# Reading the interface of a minibinder for a YlxR family protein

An arginine sits directly after two acidic residues in a loop of the target, a YlxR family protein from Aeromicrobium. The starting design is a helical minibinder of 69 residues. Nobody has measured its binding: every structure and outcome here is a computed prediction.

Target sequence: MAVLRTCIGCRSRADKTTLVRLVATGGPSAWVVTPDERGSLPGRGAHLHPDPRCLEQARRRRAFGRALRVEGPLDTGPLDALAETWNSPE

Starting binder sequence: SRRERLLIKALEYIERKVKKAIERNGGPDSAEARGLMEPLEQIVNDPAYAEKRPKLHRSAKRMLEELRQ

A model of the two together, with the target as the first chain:
């Protein structure tokens, strides 16, 4: 049974299992966008294809704050580390 | 695995943010610091991580121990 979610980068709907769930941690004056591999972290989730193009689009459109329903500075640095796997040639 | 190594790098980034939050707040008990530690705690407290990603689990455990001293 497929559960669909919208990628905040490209805005396409896709199977939840093909997307990375993201939450905002820390706050309230400064937030860190945190990958949630097992889906168990509390808070509003957003979903993103594991694709550098989708990460770029989400950054360009400032989609993280709107999707995660947080205001203030939002650090996407953890995603840069994780994104190294998304487009690595074998 | 490569994914596990890169998850560890993401945790190292988060650890740096926790250290700054601890410094800013005068200790690890603030809402900001505790909130930032949640991803580390999730990994340490979840048996599936200990079983399936042992290097990640070990790294998260060491990070939490150091942050809480």
């Amino acid at each position: 049974m497929a559960v669909l979610r919208t990628c905040i980068g490209c805005r396409s709907r896709a199977d939840k299992t093909t997307l990375v769930r993201l939450v905002a941690t820390g706050g309230p004056s400064a937030w860190v966008v945190t990958p949630d591999e097992r889906g168990s972290l509390p808070g509003r989730g957003a979903h993103l294809h594991p694709d550098p193009r989708c990460l770029e689009q989400a950054r360009r459109r400032r989609a993280f704050g709107r999707a995660l329903r947080v205001e203030g500075p939002l650090d996407t640095g953890p995603l840069d580390a994780l994104a190294e796997t998304w487009n690595s040639p074998e | 695995s490569r994914r596990e190594r890169l998850l560890i790098k993401a945790l190292e980034y988060i650890e740096r943010k926790v250290k700054k939050a601890i410094e800013r707040n005068g200790g690890p008990d603030s809402a900001e610091a505790r909130g930032l530690m949640e991803p580390l705690e999730q990994i340490v407290n979840d048996p599936a991580y200990a079983e399936k990603r042992p290097k990640l689990h070990r790294s998260a455990k060491r990070m939490l121990e150091e942050l809480r001293q």

Target residues are marked "target"; all others belong to the binder. Each variant is made from, and compared with, the working design, meaning the best so far.

## 1. P39→A

Problem: P39, in helix 2, rests against target T25, T34 and L41. Is the interaction likely to be reinforced by P39→A?

Solution: No, likely undermined. No reliable placement emerges for the binder. Proline's ring may help seat this version of helix 2.

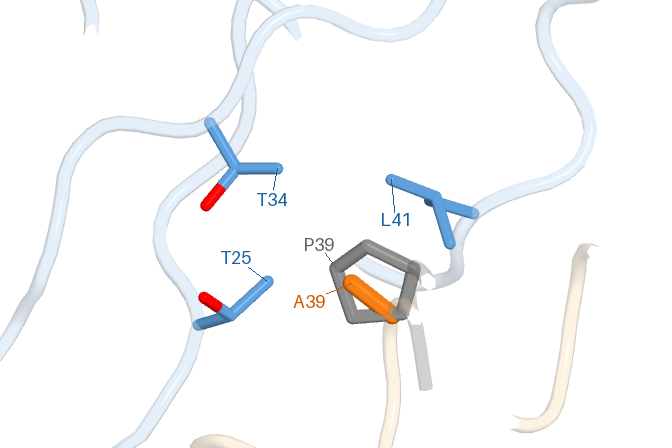
P39→A beside target T25, T34 and L41, with the old side chain gray, the new one orange and target residues blue. Here and below, any dashes link polar atoms that lie close in one sampled model; the text follows the consensus of the predictions, so the two can differ.

## 2. I14→T

Problem: I14, in helix 1, lies against target P78. What's I14→T likely to do to binding?

Solution: Likely diminish it greatly. The binder's position becomes uncertain. Smaller, polar threonine may give up a hydrophobic contact that this arrangement needs.

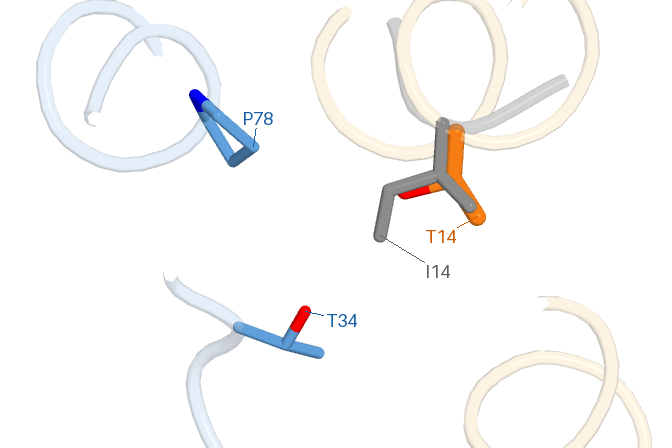
I14→T near target T34 and P78.

## 3. A48→Y

Problem: A48, in helix 3, grazes target R38. Is this a worse binder after A48→Y than the working design?

Solution: No, it is predicted to bind better, and Y48 is kept. Tyrosine lies against target R38, while D46 stops packing there. An aromatic ring plausibly offers arginine more surface than a methyl group can.

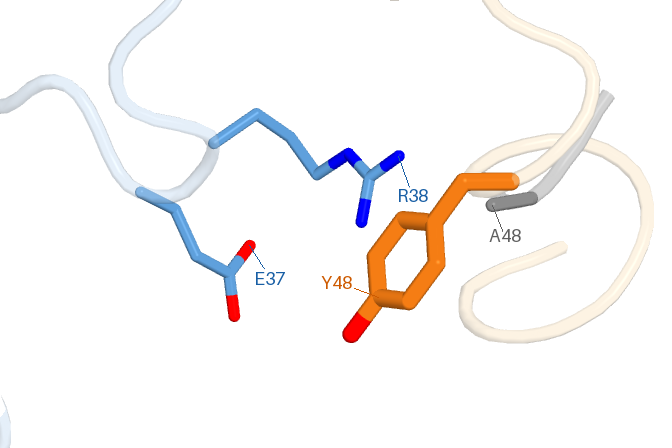
A48→Y beside target E37 and R38.

## 4. I14→T + V18→L + Y48→E

Problem: I14 meets target P78, Y48 meets target R38, and V18, in helix 1, has no consistent partner. Is the interaction likely to be reinforced by I14→T + V18→L + Y48→E?

Solution: No, likely undermined severely. The complex has no dependable arrangement. Losing the aromatic ring may contribute, but the three effects cannot be separated.

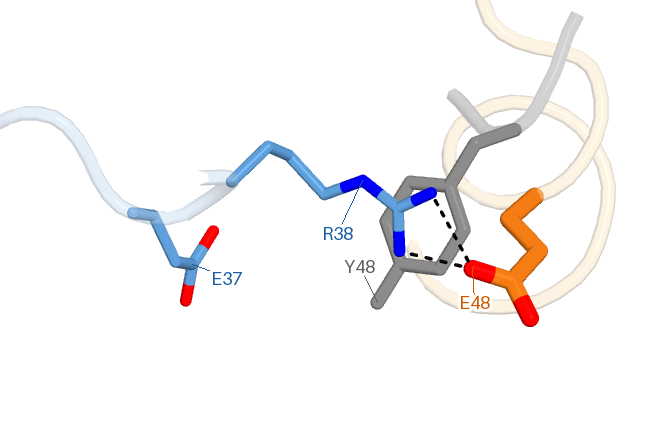
Y48→E beside target E37 and R38.

## 5. I14→T

Problem: With Y48 in place, I14 still contacts target P78. What's I14→T alone likely to do to binding?

Solution: Likely diminish it. T14 only brushes target P78, suggesting that threonine is too short to fill the space in this binding position.

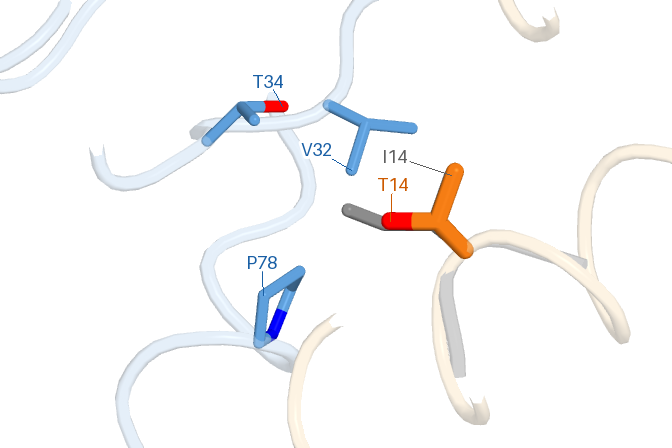
I14→T near target V32, T34 and P78.

## 6. A31→P + P39→A + Q42→S

Problem: In helix 2, A31 has no regular partner, P39 meets target T25, T34 and L41, and Q42 hydrogen-bonds to target S40 and touches target L41. Is this a worse binder after A31→P + P39→A + Q42→S?

Solution: No, it is predicted to bind far better, and all three are kept. P31 skims target G26 and G27, A39 target T34 and L41, and S42 target S40 and L41. R2 and R3 gain hydrogen bonds to the target backbone, while L6 leaves target T85. Smaller side chains may let the binder resettle, but no single replacement earns the credit; P39→A alone is unfavorable in variant 1.

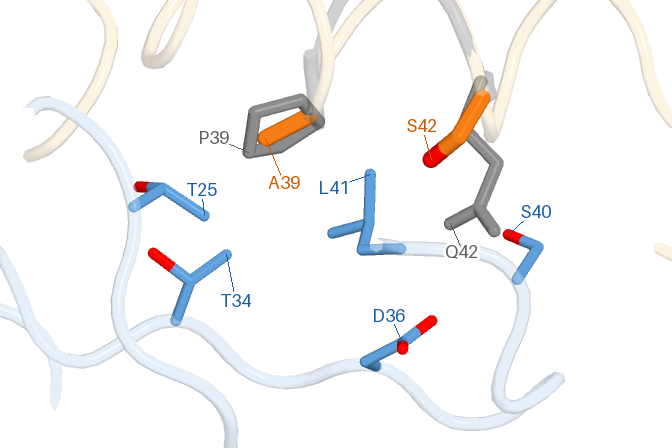
Q42→S and P39→A near target T25, T34, S40 and L41.

## 7. R2→E + R3→L + R53→Q

Problem: In helix 1, R2 hydrogen-bonds to the backbone of target W86 and S88, and R3 to that of target T17 and L19. Loop residue R53 forms a salt bridge with target E37. Is the interaction likely to be reinforced by R2→E + R3→L + R53→Q?

Solution: No, likely undermined severely. The binder shifts: E2 touches target T85, L3 touches target E37, and Q53 hydrogen-bonds to that glutamate. Losing the backbone bonds and the charge pairing probably costs more than these contacts return.

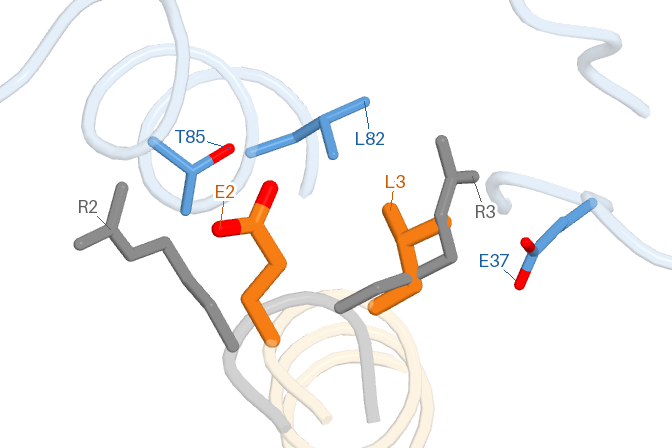
R3→L and R2→E near target E37, L82 and T85, with the old binder overlaid on the new pose.

## 8. I14→T

Problem: With helix 2 remodelled, I14 contacts target T34 and P78. What's I14→T likely to do to binding?

Solution: Likely enhance it, so T14 is kept. The binder moves, and T14 hydrogen-bonds to target T34 while nestling against target T25 and V32. L6, Y13 and V18 gain contacts as R2 and R3 lose backbone bonds. The altered helix 2 apparently lets threonine's hydroxyl find a partner, so a replacement's value can depend on its surroundings.

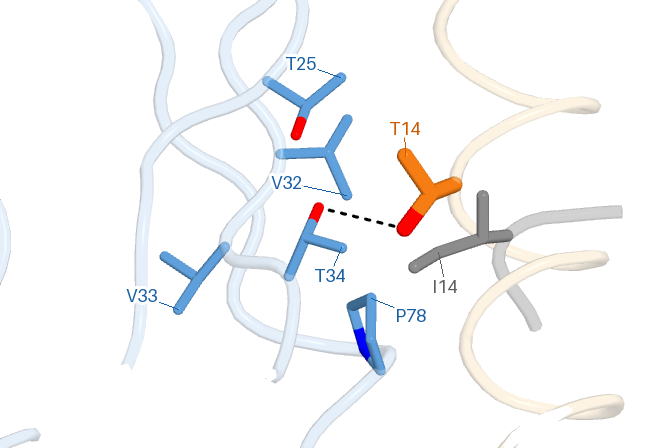
I14→T among target T25, V32, T34 and P78.

## 9. S42→G + D46→R + Y49→N

Problem: S42 contacts target L41. Loop residue D46 forms a salt bridge with target R38, while Y49, in helix 3, leans on that arginine and hydrogen-bonds to its backbone. Is this a worse binder after S42→G + D46→R + Y49→N?

Solution: Yes, it is predicted to bind worse. G42 grazes target S40, N49 hydrogen-bonds to it, and R46 bonds to the backbone of target R38. These probably fail to replace the salt bridge and aromatic packing.

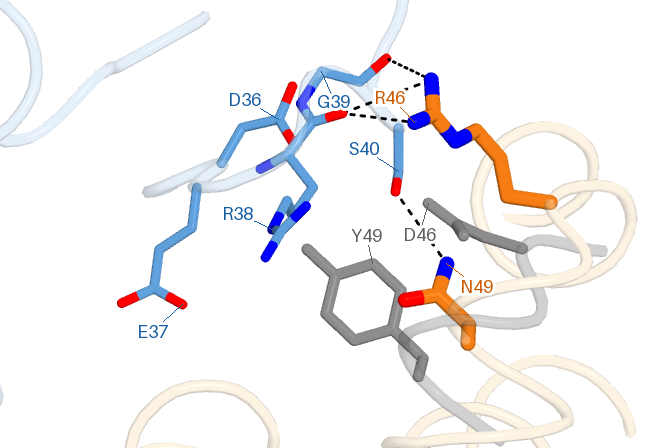
D46→R and Y49→N along the target loop from D36 to S40.

## 10. K9→R

Problem: K9, in helix 1, forms a salt bridge with target E84. Is the interaction likely to be reinforced by K9→R?

Solution: No, likely left as is, and K9 stays. Arginine makes the same bridge, so either positive side chain seems sufficient.

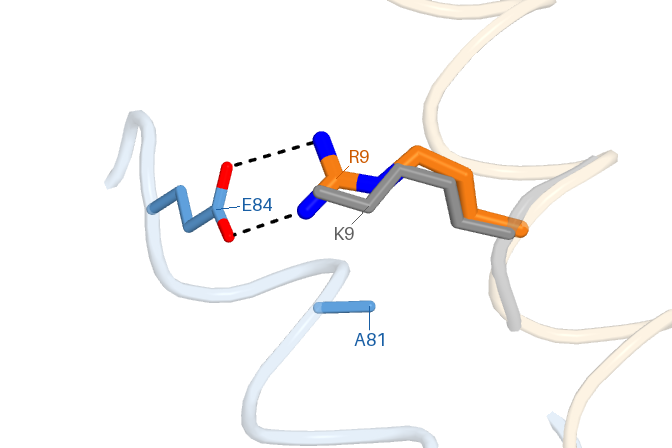
K9→R beside target A81 and E84.

## 11. A21→D

Problem: A21, in helix 1, lightly touches target S29 and A30. What's A21→D likely to do to binding?

Solution: Likely diminish it greatly. D21 brushes the same residues, but T14 loses its hydrogen bond, V18 leaves target G26, and P31 leaves target P28. A larger, unpaired charged group may unsettle the fit along this loop.

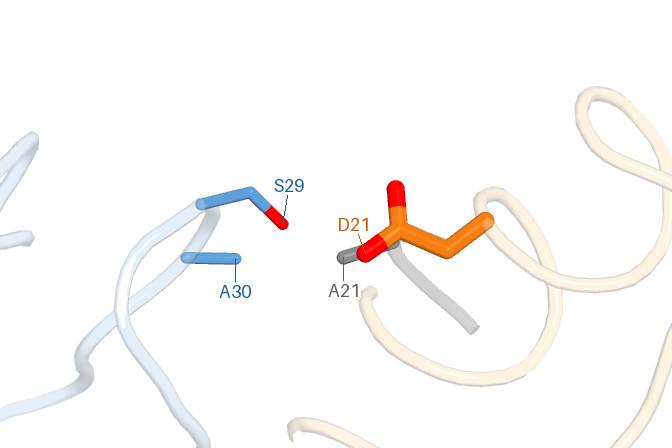
A21→D beside target S29 and A30.

## 12. S42→N

Problem: S42 sits against target L41. Is this a worse binder after S42→N?

Solution: Yes, it is predicted to bind far worse. N42 hydrogen-bonds to the backbone of target S40, but T14 and Y49 lose their bonds to target T34 and R38, respectively. The extra bulk may buy one contact at the expense of others.

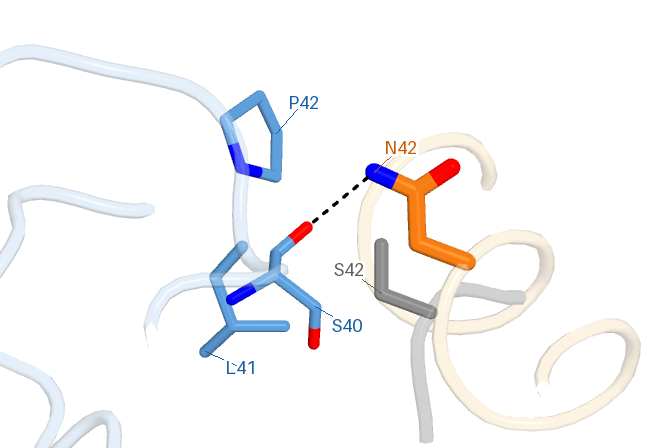
S42→N beside target S40, L41 and P42.

## 13. Y49→E

Problem: Y49 lies against target R38 and bonds to its backbone. Is the interaction likely to be reinforced by Y49→E?

Solution: No, likely undermined severely. E49 gains a salt bridge with target R38 and a hydrogen bond to target S40, while helix 1 contacts rearrange. Tyrosine's shape seems more valuable here than an opposite charge.

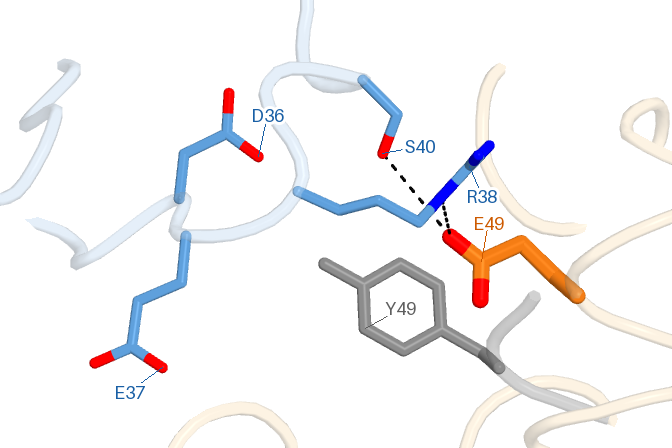
Y49→E near target D36, E37, R38 and S40.

## 14. P31→E

Problem: P31 rests against target P28. What's P31→E likely to do to binding?

Solution: Likely diminish it greatly. E31 still meets target P28, so the contacts do not explain the result. Proline's rigidity may help shape this part of helix 2.

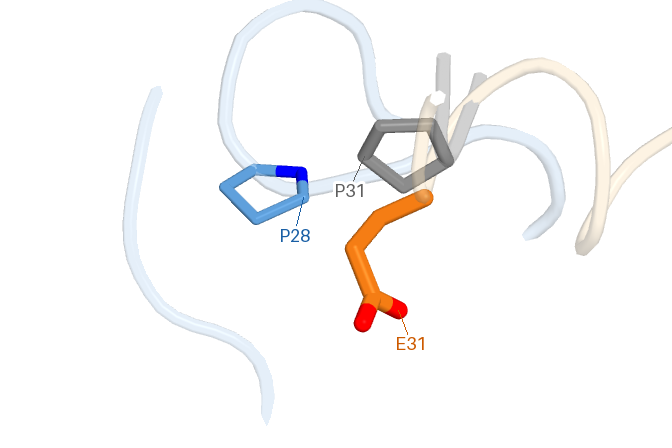
P31→E beside target P28.

## 15. Y13→E

Problem: Y13, in helix 1, covers target V32, D75, G77 and P78, and hydrogen-bonds to the aspartate. Is this a worse binder after Y13→E?

Solution: No, it is predicted to bind about the same, and Y13 stays. E13 retains only target P78, while K17 settles against target D75, possibly compensating. A well-connected residue need not be essential.

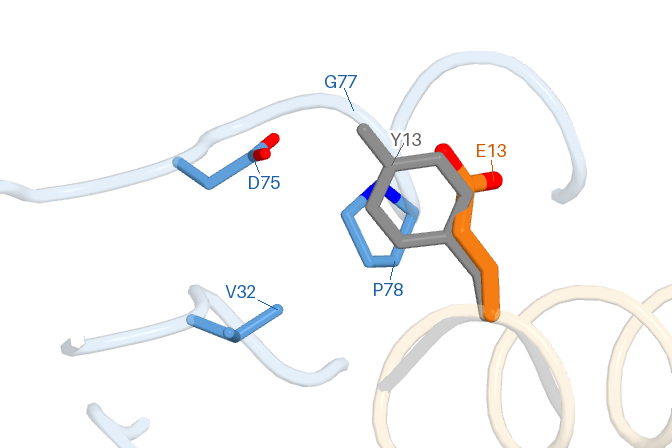
Y13→E near target V32, D75, G77 and P78.

## 16. Y13→H

Problem: Y13 spans that same patch, bonded to target D75. Is the interaction likely to be reinforced by Y13→H?

Solution: No, likely left as is, and tyrosine remains. Histidine preserves the hydrogen bond and all the packing except with target V32, consistent with a tolerant position.

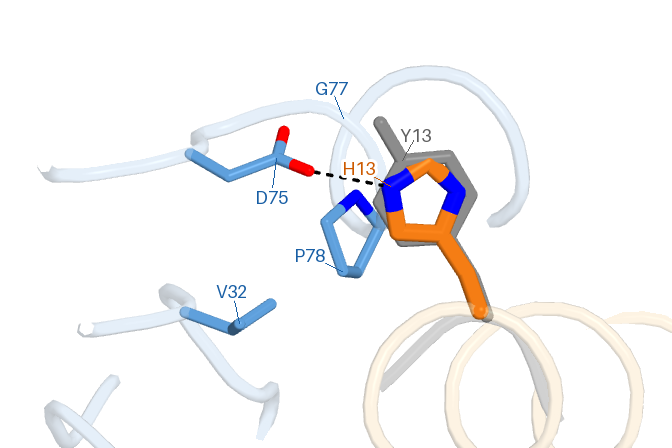
Y13→H near target V32, D75, G77 and P78.

## 17. K17→Q

Problem: K17, in helix 1, just reaches target V32 and D75. What's K17→Q likely to do to binding?

Solution: Likely nothing, so K17 stays. Q17 grazes both residues and target A30, suggesting that the charge adds little here.

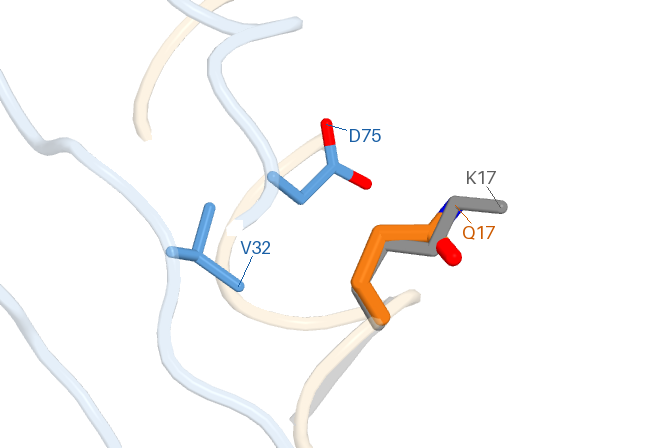
K17→Q beside target V32 and D75.

## 18. I43→F

Problem: I43, in helix 2, contacts target L41. Is this a worse binder after I43→F?

Solution: No, it is predicted to bind about the same, and I43 stays. F43 keeps the contact, and Y48 gains a hydrogen bond to target E37. Either hydrophobic side chain appears to suit the leucine.

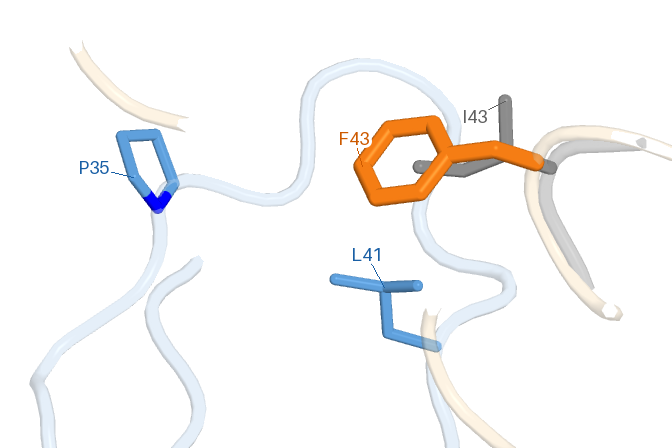
I43→F beside target P35 and L41.

## What this target wants

The best design is variant 8, carrying I14→T + A31→P + P39→A + Q42→S + A48→Y. It is predicted to bind far better than the start, with a confidently modelled interface.

Final binder sequence: SRRERLLIKALEYTERKVKKAIERNGGPDSPEARGLMEALESIVNDPYYAEKRPKLHRSAKRMLEELRQ

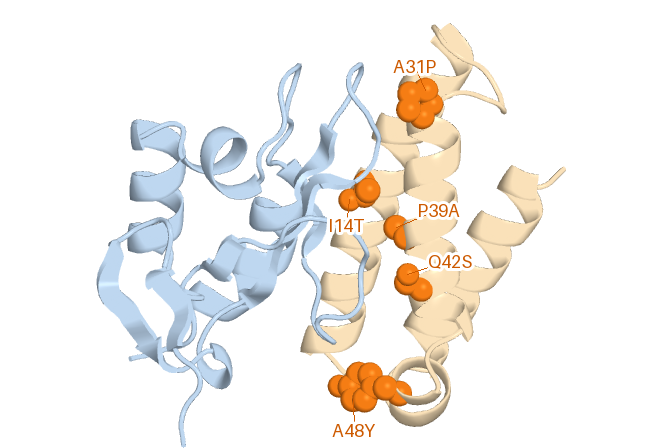
The final complex, with the target pale blue, the binder pale orange and side chains that differ from the start as orange spheres.

Around target R38, the predictions favor tyrosines at 48 and 49, accompanied by acidic D46. Positive side chains at 3 and 53 pair with target E37, and lysine or arginine at 9 pairs with target E84. Positions 3, 46 and 53 change only in combinations, so their individual worth is uncertain.

Along the target's strands and neighboring loops, the predictions favor proline at 31 together with small residues at 39 and 42. Threonine at 14, bonded to target T34, is favored only once those are present. Position 43 accepts either hydrophobic residue tried, and 13 and 17 tolerate some change.

The predictions argue against acidic residues at 21, 31 or 49, asparagine at 42, and removing the arginines at 2, 3 and 53 together.